# Nanobody variants against a bacterial GCN5 N-acetyltransferase

Target sequence: MSYQIRPFRPADTQGVVDLIIPIQQGEFGVPVTLQDQPDLLDIENFYQRQGGFWVAEAEGRIIGSIALIRFGTAQAALRKMFVAAPWRGRAHGVGQALLETLLAQARAQGIVEITLGTVEILRAACRFYEKNGFVAVAKADLPPAYPRMAVDTLFYQLRLS

Starting nanobody (VHH) sequence: QVQLQESGGGLVQPGGSLRLSCAASGFTSPDIGMSWVRQAPGEGREWVSVITKDGEFTYYVDSVKGRFTIARDNVKNTLYLLMDSLKSDDTAVYYCAKVEARGQFQTTEYWGQGTQVTVSS

Folding the sequences together gives this model.
Amino acid sequence: MSYQIRPFRPADTQGVVDLIIPIQQGEFGVPVTLQDQPDLLDIENFYQRQGGFWVAEAEGRIIGSIALIRFGTAQAALRKMFVAAPWRGRAHGVGQALLETLLAQARAQGIVEITLGTVEILRAACRFYEKNGFVAVAKADLPPAYPRMAVDTLFYQLRLS
Amino acid sequence: QVQLQESGGGLVQPGGSLRLSCAASGFTSPDIGMSWVRQAPGEGREWVSVITKDGEFTYYVDSVKGRFTIARDNVKNTLYLLMDSLKSDDTAVYYCAKVEARGQFQTTEYWGQGTQVTVSS
Repeated sequence: MSYQIRPFRPADTQGVVDLIIPIQQGEFGVPVTLQDQPDLLDIENFYQRQGGFWVAEAEGRIIGSIALIRFGTAQAALRKMFVAAPWRGRAHGVGQALLETLLAQARAQGIVEITLGTVEILRAACRFYEKNGFVAVAKADLPPAYPRMAVDTLFYQLRLS
Repeated sequence: QVQLQESGGGLVQPGGSLRLSCAASGFTSPDIGMSWVRQAPGEGREWVSVITKDGEFTYYVDSVKGRFTIARDNVKNTLYLLMDSLKSDDTAVYYCAKVEARGQFQTTEYWGQGTQVTVSS
């Protein structure tokens, strides 16, 4: 299986949009447009200055994404975790490779706590996070500065050593 | 403060062309991107096209791909929409919109007053 995990570059914007929007609208049925996500138009300033954004690339195509964004001194959020449908699963390991890249960079930046939000219907994502040591947390226990998305109904947290 | 003013709308026959302009002024924060949004009578808003500040990325809704072209001139602070092969379904008020960064996760949207495009035989 041949893919590469690397930092986002501005030239990747079209590929990232082409990955994310169809998954959100088609697979998840979420009525979110590109206009609702100005962060995707300026990934450098929204994510890379305060954390990171990585892509998985195969054969010149963006097939996966993940983002880290700092919101406190040692706290960050995990966002924009997407994998193209043909590349999902343990046989390819794209999601795992993206997560491990994010975690390594989070540790290097001194992050000790990562928080994410998702929706209940995405059970495979929930299991993936749990296998990787994330623990479910109540909305009331979220860090006050955590940048919560209105659509998220479930939350997970990982403490880094 | 921020002001957006559209122009170039009008009445045109099917198959015709129009060029919309949006003059932008009063900006105080980094521009993330600019958009054209249309609203037909009795319908919701439809984002037609988006362009980033550097112009390196453009996006079009499927119904206008190959017919419309978004462009911007950062020296003149003007956004354009070049509309070719117009159809009656393109009849709408067209708005210029701009998104500015206000912080890490904060943005502000600015809207113009709109310009009417009517495609009618």

The site on the target combines helical residues, including Thr13, Val17, Leu34, Gln35, Pro38, Leu41 and Phe46, with strand residues Ile69 and Arg70 and loop residues such as Asp42 and Pro147. The starting binder meets it with all three CDR loops and framework residue Trp47. Numbering runs sequentially along each chain and follows no antibody scheme.

Every structure here is a computed model, and every binding outcome is predicted from such models, not measured. Each round makes its swaps in the current lead, which at first is the starting design.

Round 1. Q104F/T107Y changes the binder's CDR3, where Gln104 hydrogen-bonds to the backbone of target Arg70 and Thr107 rests on target Pro38. Does the pair sacrifice predicted binding strength? Prediction: Yes, strength is sacrificed, and the lead stays. The variant has no reliable pose. A lost hydrogen bond or crowding by the new rings could be responsible, but the swaps cannot be separated.

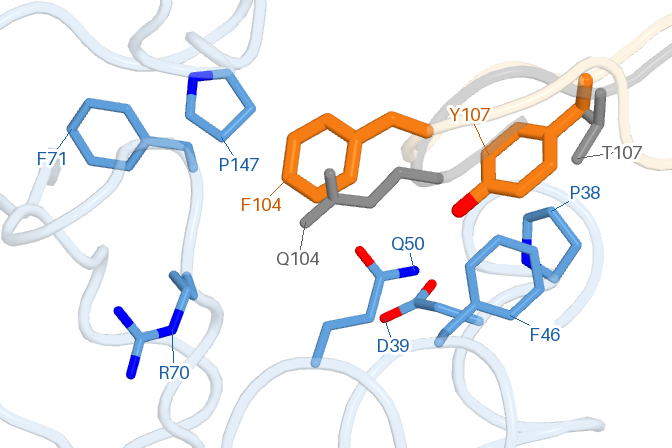
Q104F/T107Y near target Pro38, Phe46 and Arg70, with old side chains gray, new ones orange and target residues blue. Throughout, dashed lines are the polar contacts of just the one model drawn; the text follows the consensus of the predictions, so the two can differ.

Round 2. F105H replaces a CDR3 ring that lies against target Ile69 and Pro147. Is tighter or looser binding expected? Prediction: Looser, so the swap is dropped. The model cannot place this variant with confidence. Histidine keeps a ring but is much more polar, which probably suits these nonpolar neighbors poorly.

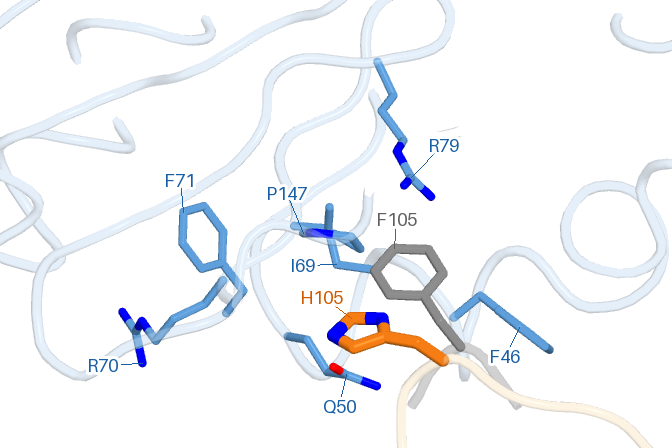
F105H, with target Ile69, Phe71 and Pro147.

Round 3. Y59W/F105I alters binder Phe105 again, along with CDR2's Tyr59, which touches target Val17 and Leu34. True or false: the variant is predicted to outperform the current lead in binding. Prediction: False, it would underperform, and it is set aside. No dependable pose emerges. Tryptophan may be too bulky, or branched isoleucine may lack the ring's reach.

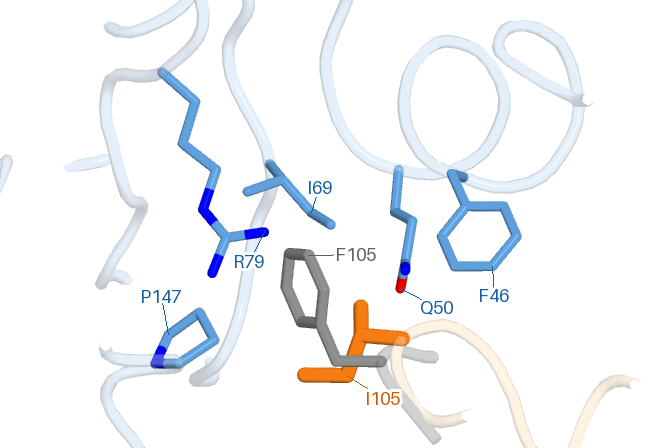
F105I, with target Phe46, Ile69 and Pro147.

Round 4. F105M puts a flexible chain where the binder's ring meets target Ile69 and Pro147. Does it sacrifice modelled binding strength? Prediction: No, strength is roughly preserved, though the lead keeps Phe105. Met105 still touches target Ile69 and trades Pro147 for Asp39 and Phe46. A long hydrophobic side chain seems able to stand in for the ring.

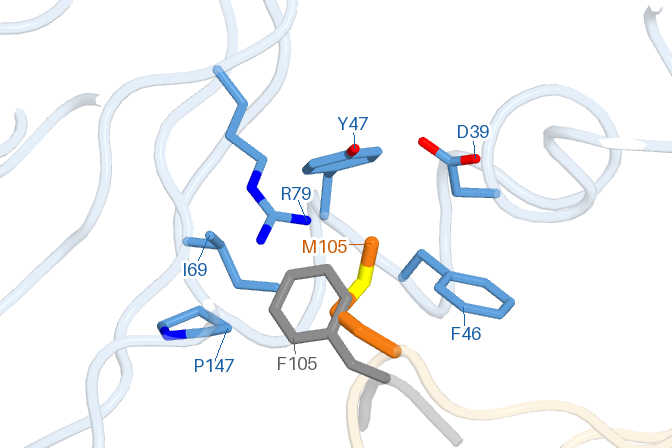
F105M, with target Asp39, Phe46 and Ile69.

Round 5. F105A leaves only a methyl group at the binder position facing target Ile69 and Pro147. Tighter or looser binding in the model? Prediction: Looser, and Phe105 stays. The variant's placement is uncertain, but the contrast with methionine suggests that this position needs size as well as nonpolar character.

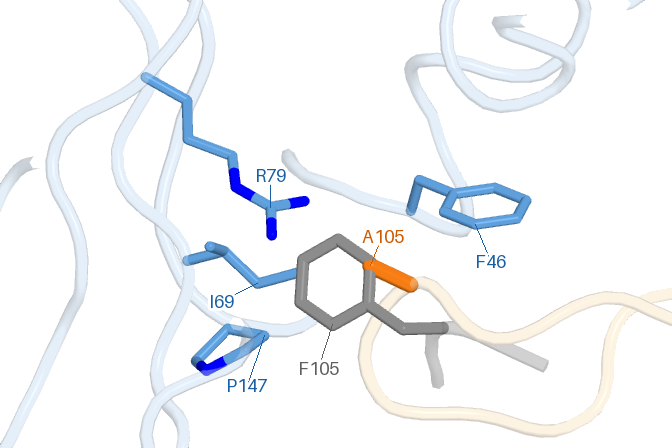
F105A, with target Phe46, Ile69 and Pro147.

Round 6. T52R changes a CDR2 threonine that sits against target Leu41. True or false: the variant is expected to bind better than the current lead. Prediction: True, by a wide margin, and it becomes the lead. Arg52 keeps the Leu41 contact and adds a hydrogen bond to target Thr13. Its long stem apparently supplies the packing while its polar tip reaches a partner too distant for threonine.

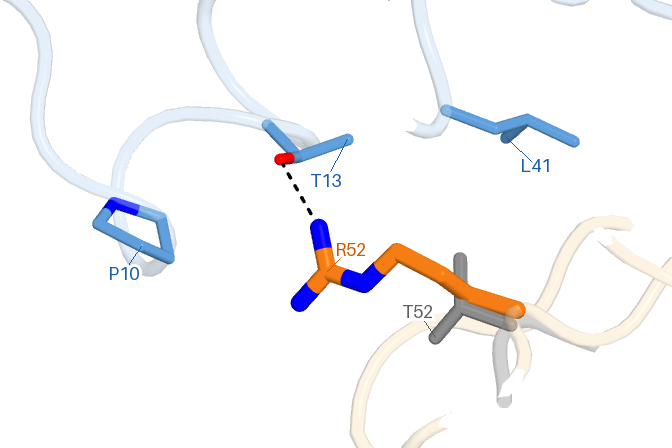
T52R, with target Pro10, Thr13 and Leu41.

Round 7. R52H/E109T replaces that arginine, which contacts target Thr13 and Leu41, and CDR3's Glu109, which only grazes target Gln35. Does the pair cost predicted binding strength? Prediction: Yes, a great deal, and neither swap is kept. There is no trustworthy pose to inspect. Histidine plausibly lacks arginine's reach, although E109T may contribute.

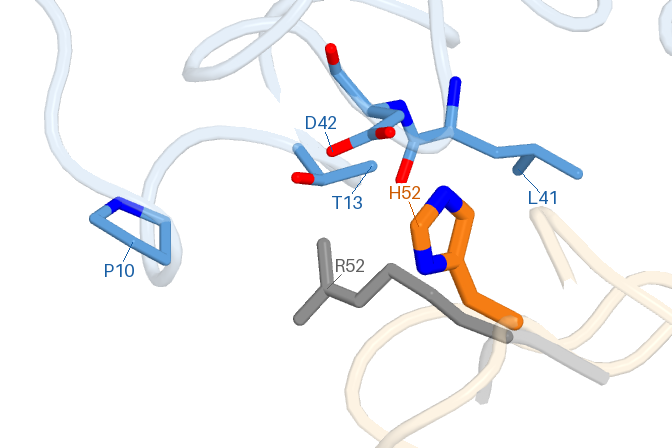
R52H, with the variant laid onto the earlier design's pose beside target Pro10, Thr13 and Leu41.

Round 8. S35T/T107V changes CDR1's Ser35, which has no consistent target contact, and CDR3's Thr107, which touches target Pro38. Is computed binding tighter or looser? Prediction: Neither, really, so the lead is unchanged. Binder Thr35 stays uninvolved, and Val107 still meets Pro38, suggesting that this contact needs no hydroxyl. Elsewhere, binder Gln104 gains contact with target Ile69, while binder Ile32 loses target Leu41 and Phe46.

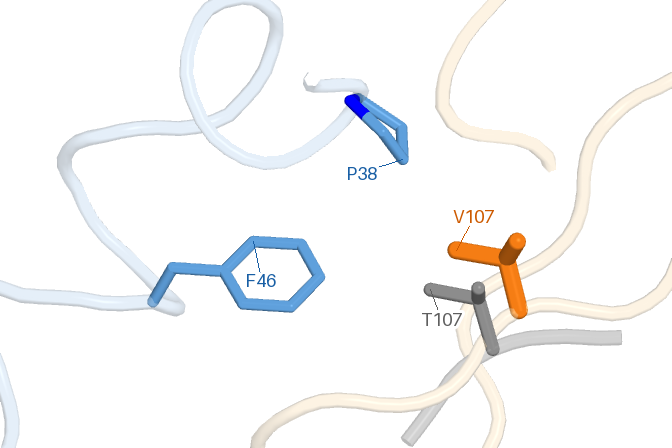
T107V, with target Pro38 and Phe46.

Round 9. I32T alters a CDR1 residue nestled among target Pro38, Leu41, Asp42 and Phe46. True or false: the variant would beat the current lead in predicted binding. Prediction: False, it would fall short, and Ile32 stays. Thr32 retains Asp42 and Phe46 but loses Pro38 and Leu41, while binder Ala101 picks up a contact with Phe46. The smaller, more polar side chain probably covers this largely hydrophobic patch less well.

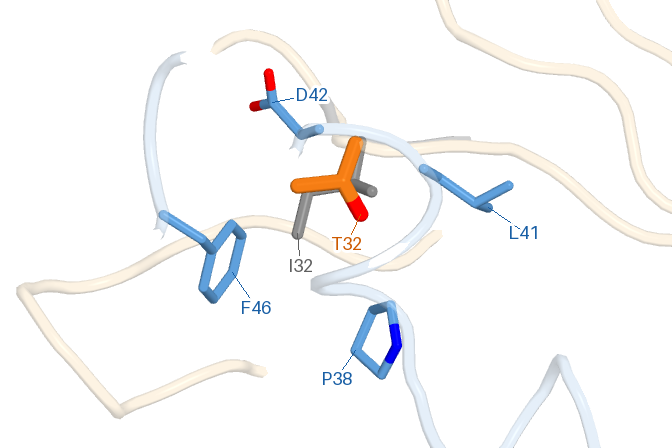
I32T, with target Pro38, Leu41, Asp42 and Phe46.

Round 10. I32Y/F57V changes the same isoleucine and CDR2's Phe57, which spans target Thr13, Gln14, Val17, Leu34 and Leu41. Is binding strength sacrificed in the model? Prediction: Yes, heavily, and the pair is discarded. With no reliable pose, the cause stays open: tyrosine may overfill its space, and valine may leave much of the ring's footprint bare.

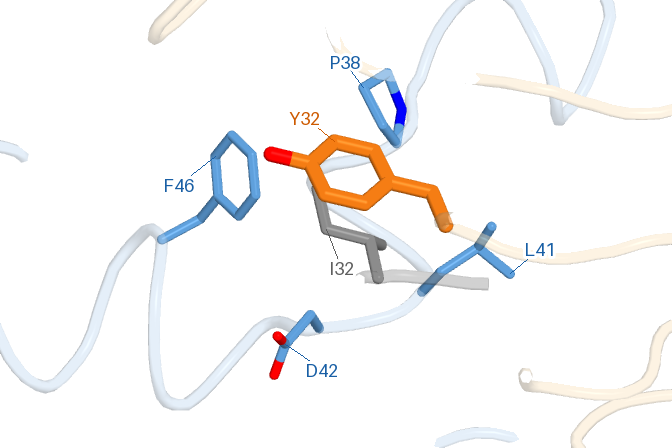
I32Y, with target Pro38, Leu41, Asp42 and Phe46.

Round 11. E109Y replaces the CDR3 glutamate that brushes target Gln35. Tighter or looser predicted binding? Prediction: Looser, so Glu109 is retained. Tyr109 lies against Gln35 and hydrogen-bonds to its backbone, and binder Val50, Ala101 and Gln104 gain contacts with target Leu41, Phe46 and Gln50, respectively. These added contacts do not explain the decline.

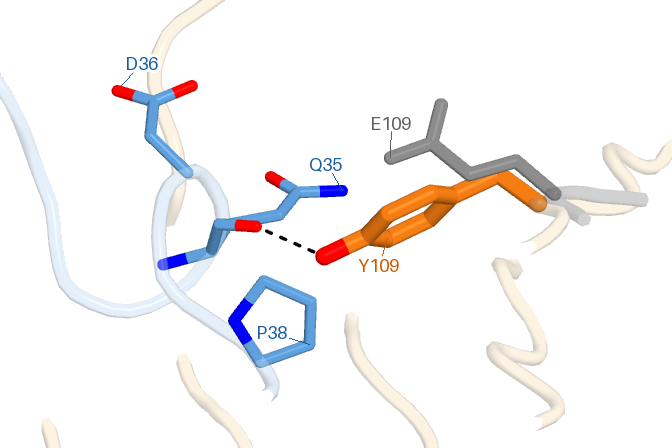
E109Y, with target Gln35, Asp36 and Pro38.

Round 12. A101R lengthens a CDR3 residue that makes no lasting contact with the target. True or false: the variant is predicted to outperform the current lead in binding. Prediction: True, it would outperform it, and A101R joins T52R in the lead. Arg101 lies along target Asn45 and Phe46 and hydrogen-bonds to the Asn45 backbone. The gain likely comes from bridging a gap that alanine cannot reliably span.

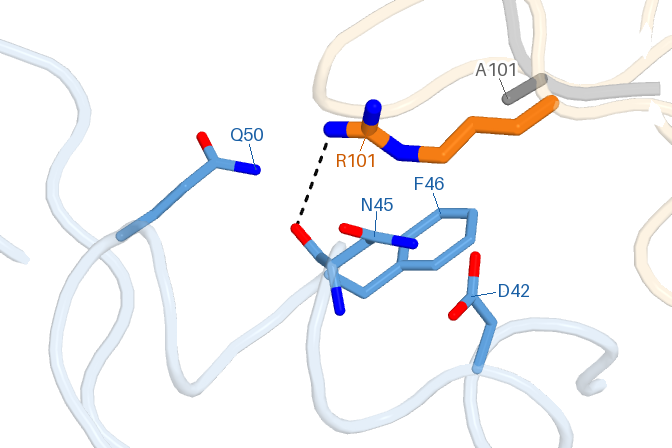
A101R, with target Asp42, Asn45 and Phe46.

Round 13. Y59N replaces the CDR2 ring that covers target Val17 and Leu34. Does it sacrifice expected binding strength? Prediction: Yes, strength is lost, and Tyr59 stays. Asn59 reaches only Leu34, which binder Val50 now also touches. A short polar amide is probably a poor substitute for a ring over these hydrophobic side chains.

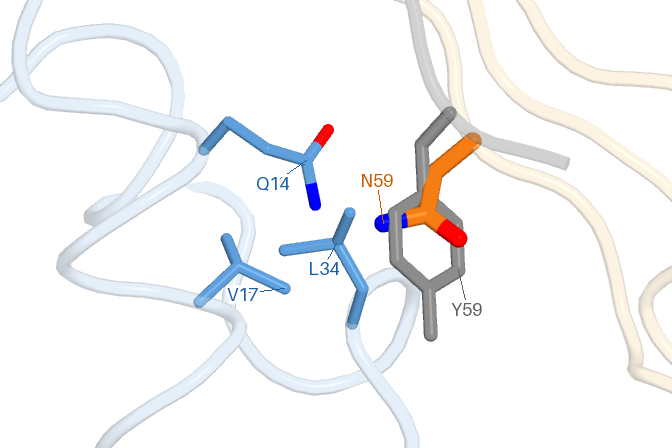
Y59N, with target Gln14, Val17 and Leu34.

Round 14. I32V/Q104L changes binder Ile32, now against target Leu41, Asp42 and Phe46, and binder Gln104, which hydrogen-bonds to target Gln50 and the Arg70 backbone. Is modelled binding tighter or looser? Prediction: Looser, and the lead stands. Val32 touches target Pro38 and Leu41, Leu104 touches Gln50 but forms neither hydrogen bond, and binder Thr107 gains target Phe46. Either the missing bonds or the altered packing could account for the result.

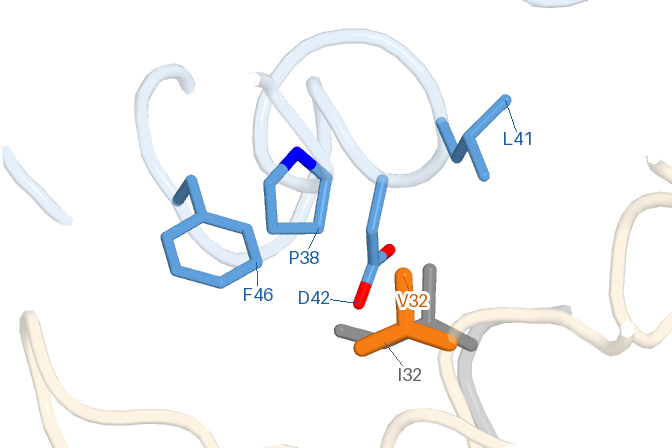
I32V, with target Pro38, Leu41, Asp42 and Phe46.

Round 15. F57S puts serine where the binder's ring meets target Thr13, Gln14, Leu34 and Leu41. True or false: the variant would surpass the current lead in computed binding. Prediction: False, it would fall far behind, and it is dropped. Ser57 has no stable contact and the pose shifts. Binder Arg52 loses its hydrogen bonds to target Thr13 and the Pro10 backbone, and binder Tyr59 leaves Leu34. The ring therefore appears to hold its CDR2 neighbors in place on the target.

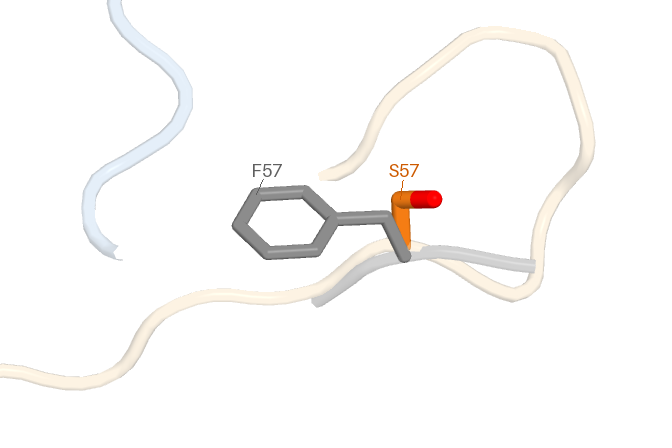
F57S, with the old binder laid onto the variant's pose.

Round 16. F57N/Q104N replaces that same ring and shortens the binder glutamine that bonds to target Gln50 and Arg70. Does the pair sacrifice predicted binding strength? Prediction: Yes, severely, and neither swap is carried forward. The binder adopts a different pose, with Asn57 making no steady contact and Asn104 forming a backbone hydrogen bond with target Arg159. Losing the ring could be enough, given round 15, so the effect of Q104N is unclear.

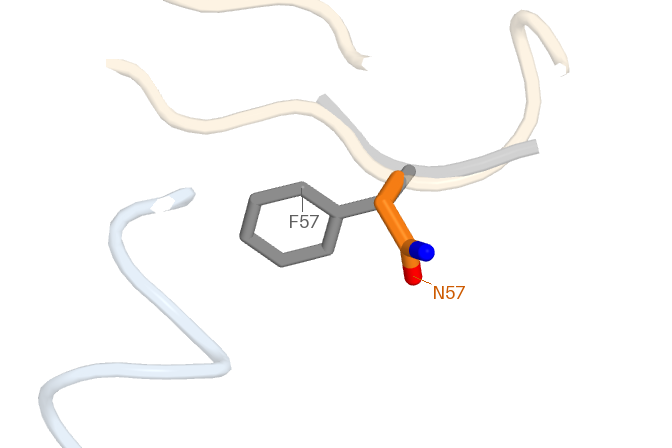
F57N, with the old binder laid onto the variant's pose.

Round 17. P30N/Q106G changes Pro30 in CDR1 and Gln106 in CDR3, neither in regular contact with the target. Is tighter or looser binding expected? Prediction: Tighter, and both swaps enter the lead. Asn30 stays out of contact, and Gly106 merely skims target Phe46. Binder Arg101 exchanges its bond to the target Asn45 backbone for a salt bridge with target Asp42. Removing a proline and adding a glycine may let the loops settle differently, but neither swap can be credited alone.

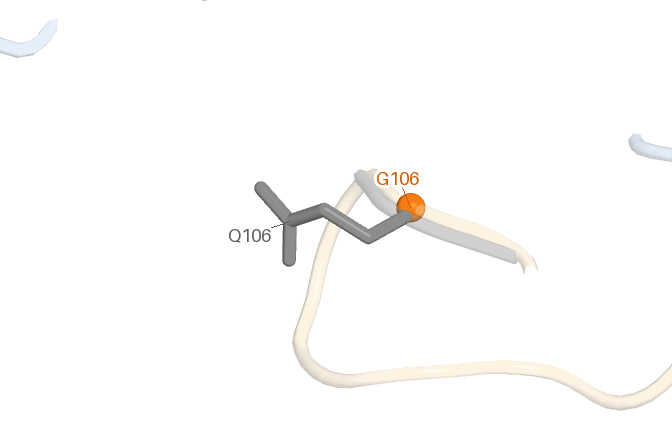
Q106G in the binder, with no target residue near enough to be drawn.

The best design of the series carries P30N/T52R/A101R/Q106G. It is predicted to bind far better than the start, and its interface is modelled with confidence.

Final sequence: QVQLQESGGGLVQPGGSLRLSCAASGFTSNDIGMSWVRQAPGEGREWVSVIRKDGEFTYYVDSVKGRFTIARDNVKNTLYLLMDSLKSDDTAVYYCAKVERRGQFGTTEYWGQGTQVTVSS

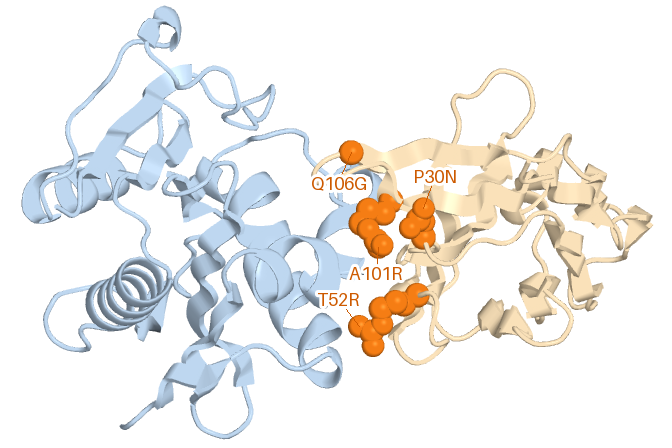
The whole final complex, with the target pale blue, the binder pale orange and side chains that differ from the start as orange spheres.

For this target, the predictions favor a hydrophobic core of binder contacts. Phe57 and Tyr59 lay aromatic rings on the helical surface around target Leu34, and Ile32 fits against target Pro38, Leu41 and Phe46. Binder position 105 wants a large nonpolar side chain beside target Ile69, with phenylalanine and methionine about equal. At position 107, threonine or valine appears sufficient to meet target Pro38.

Around that core, they favor long polar side chains. Binder Arg52 reaches target Thr13 and the Pro10 backbone, binder Arg101 pairs with target Asp42, and binder Gln104 bonds to target Gln50 and the Arg70 backbone, though it is never varied alone. The binder's Asn30 and Gly106 are favored as a pair. Binder Trp47, Lys53 and Val99 contact target Gln35, Asp42 and Pro38, respectively, but remain untested.

The predictions argue most strongly against replacing binder Phe57 with a small residue or giving up Arg52. They also disfavor smaller or more polar residues at binder positions 32 and 59, alanine or histidine at 105, and tyrosine at 109, where extra contacts come with weaker predicted binding.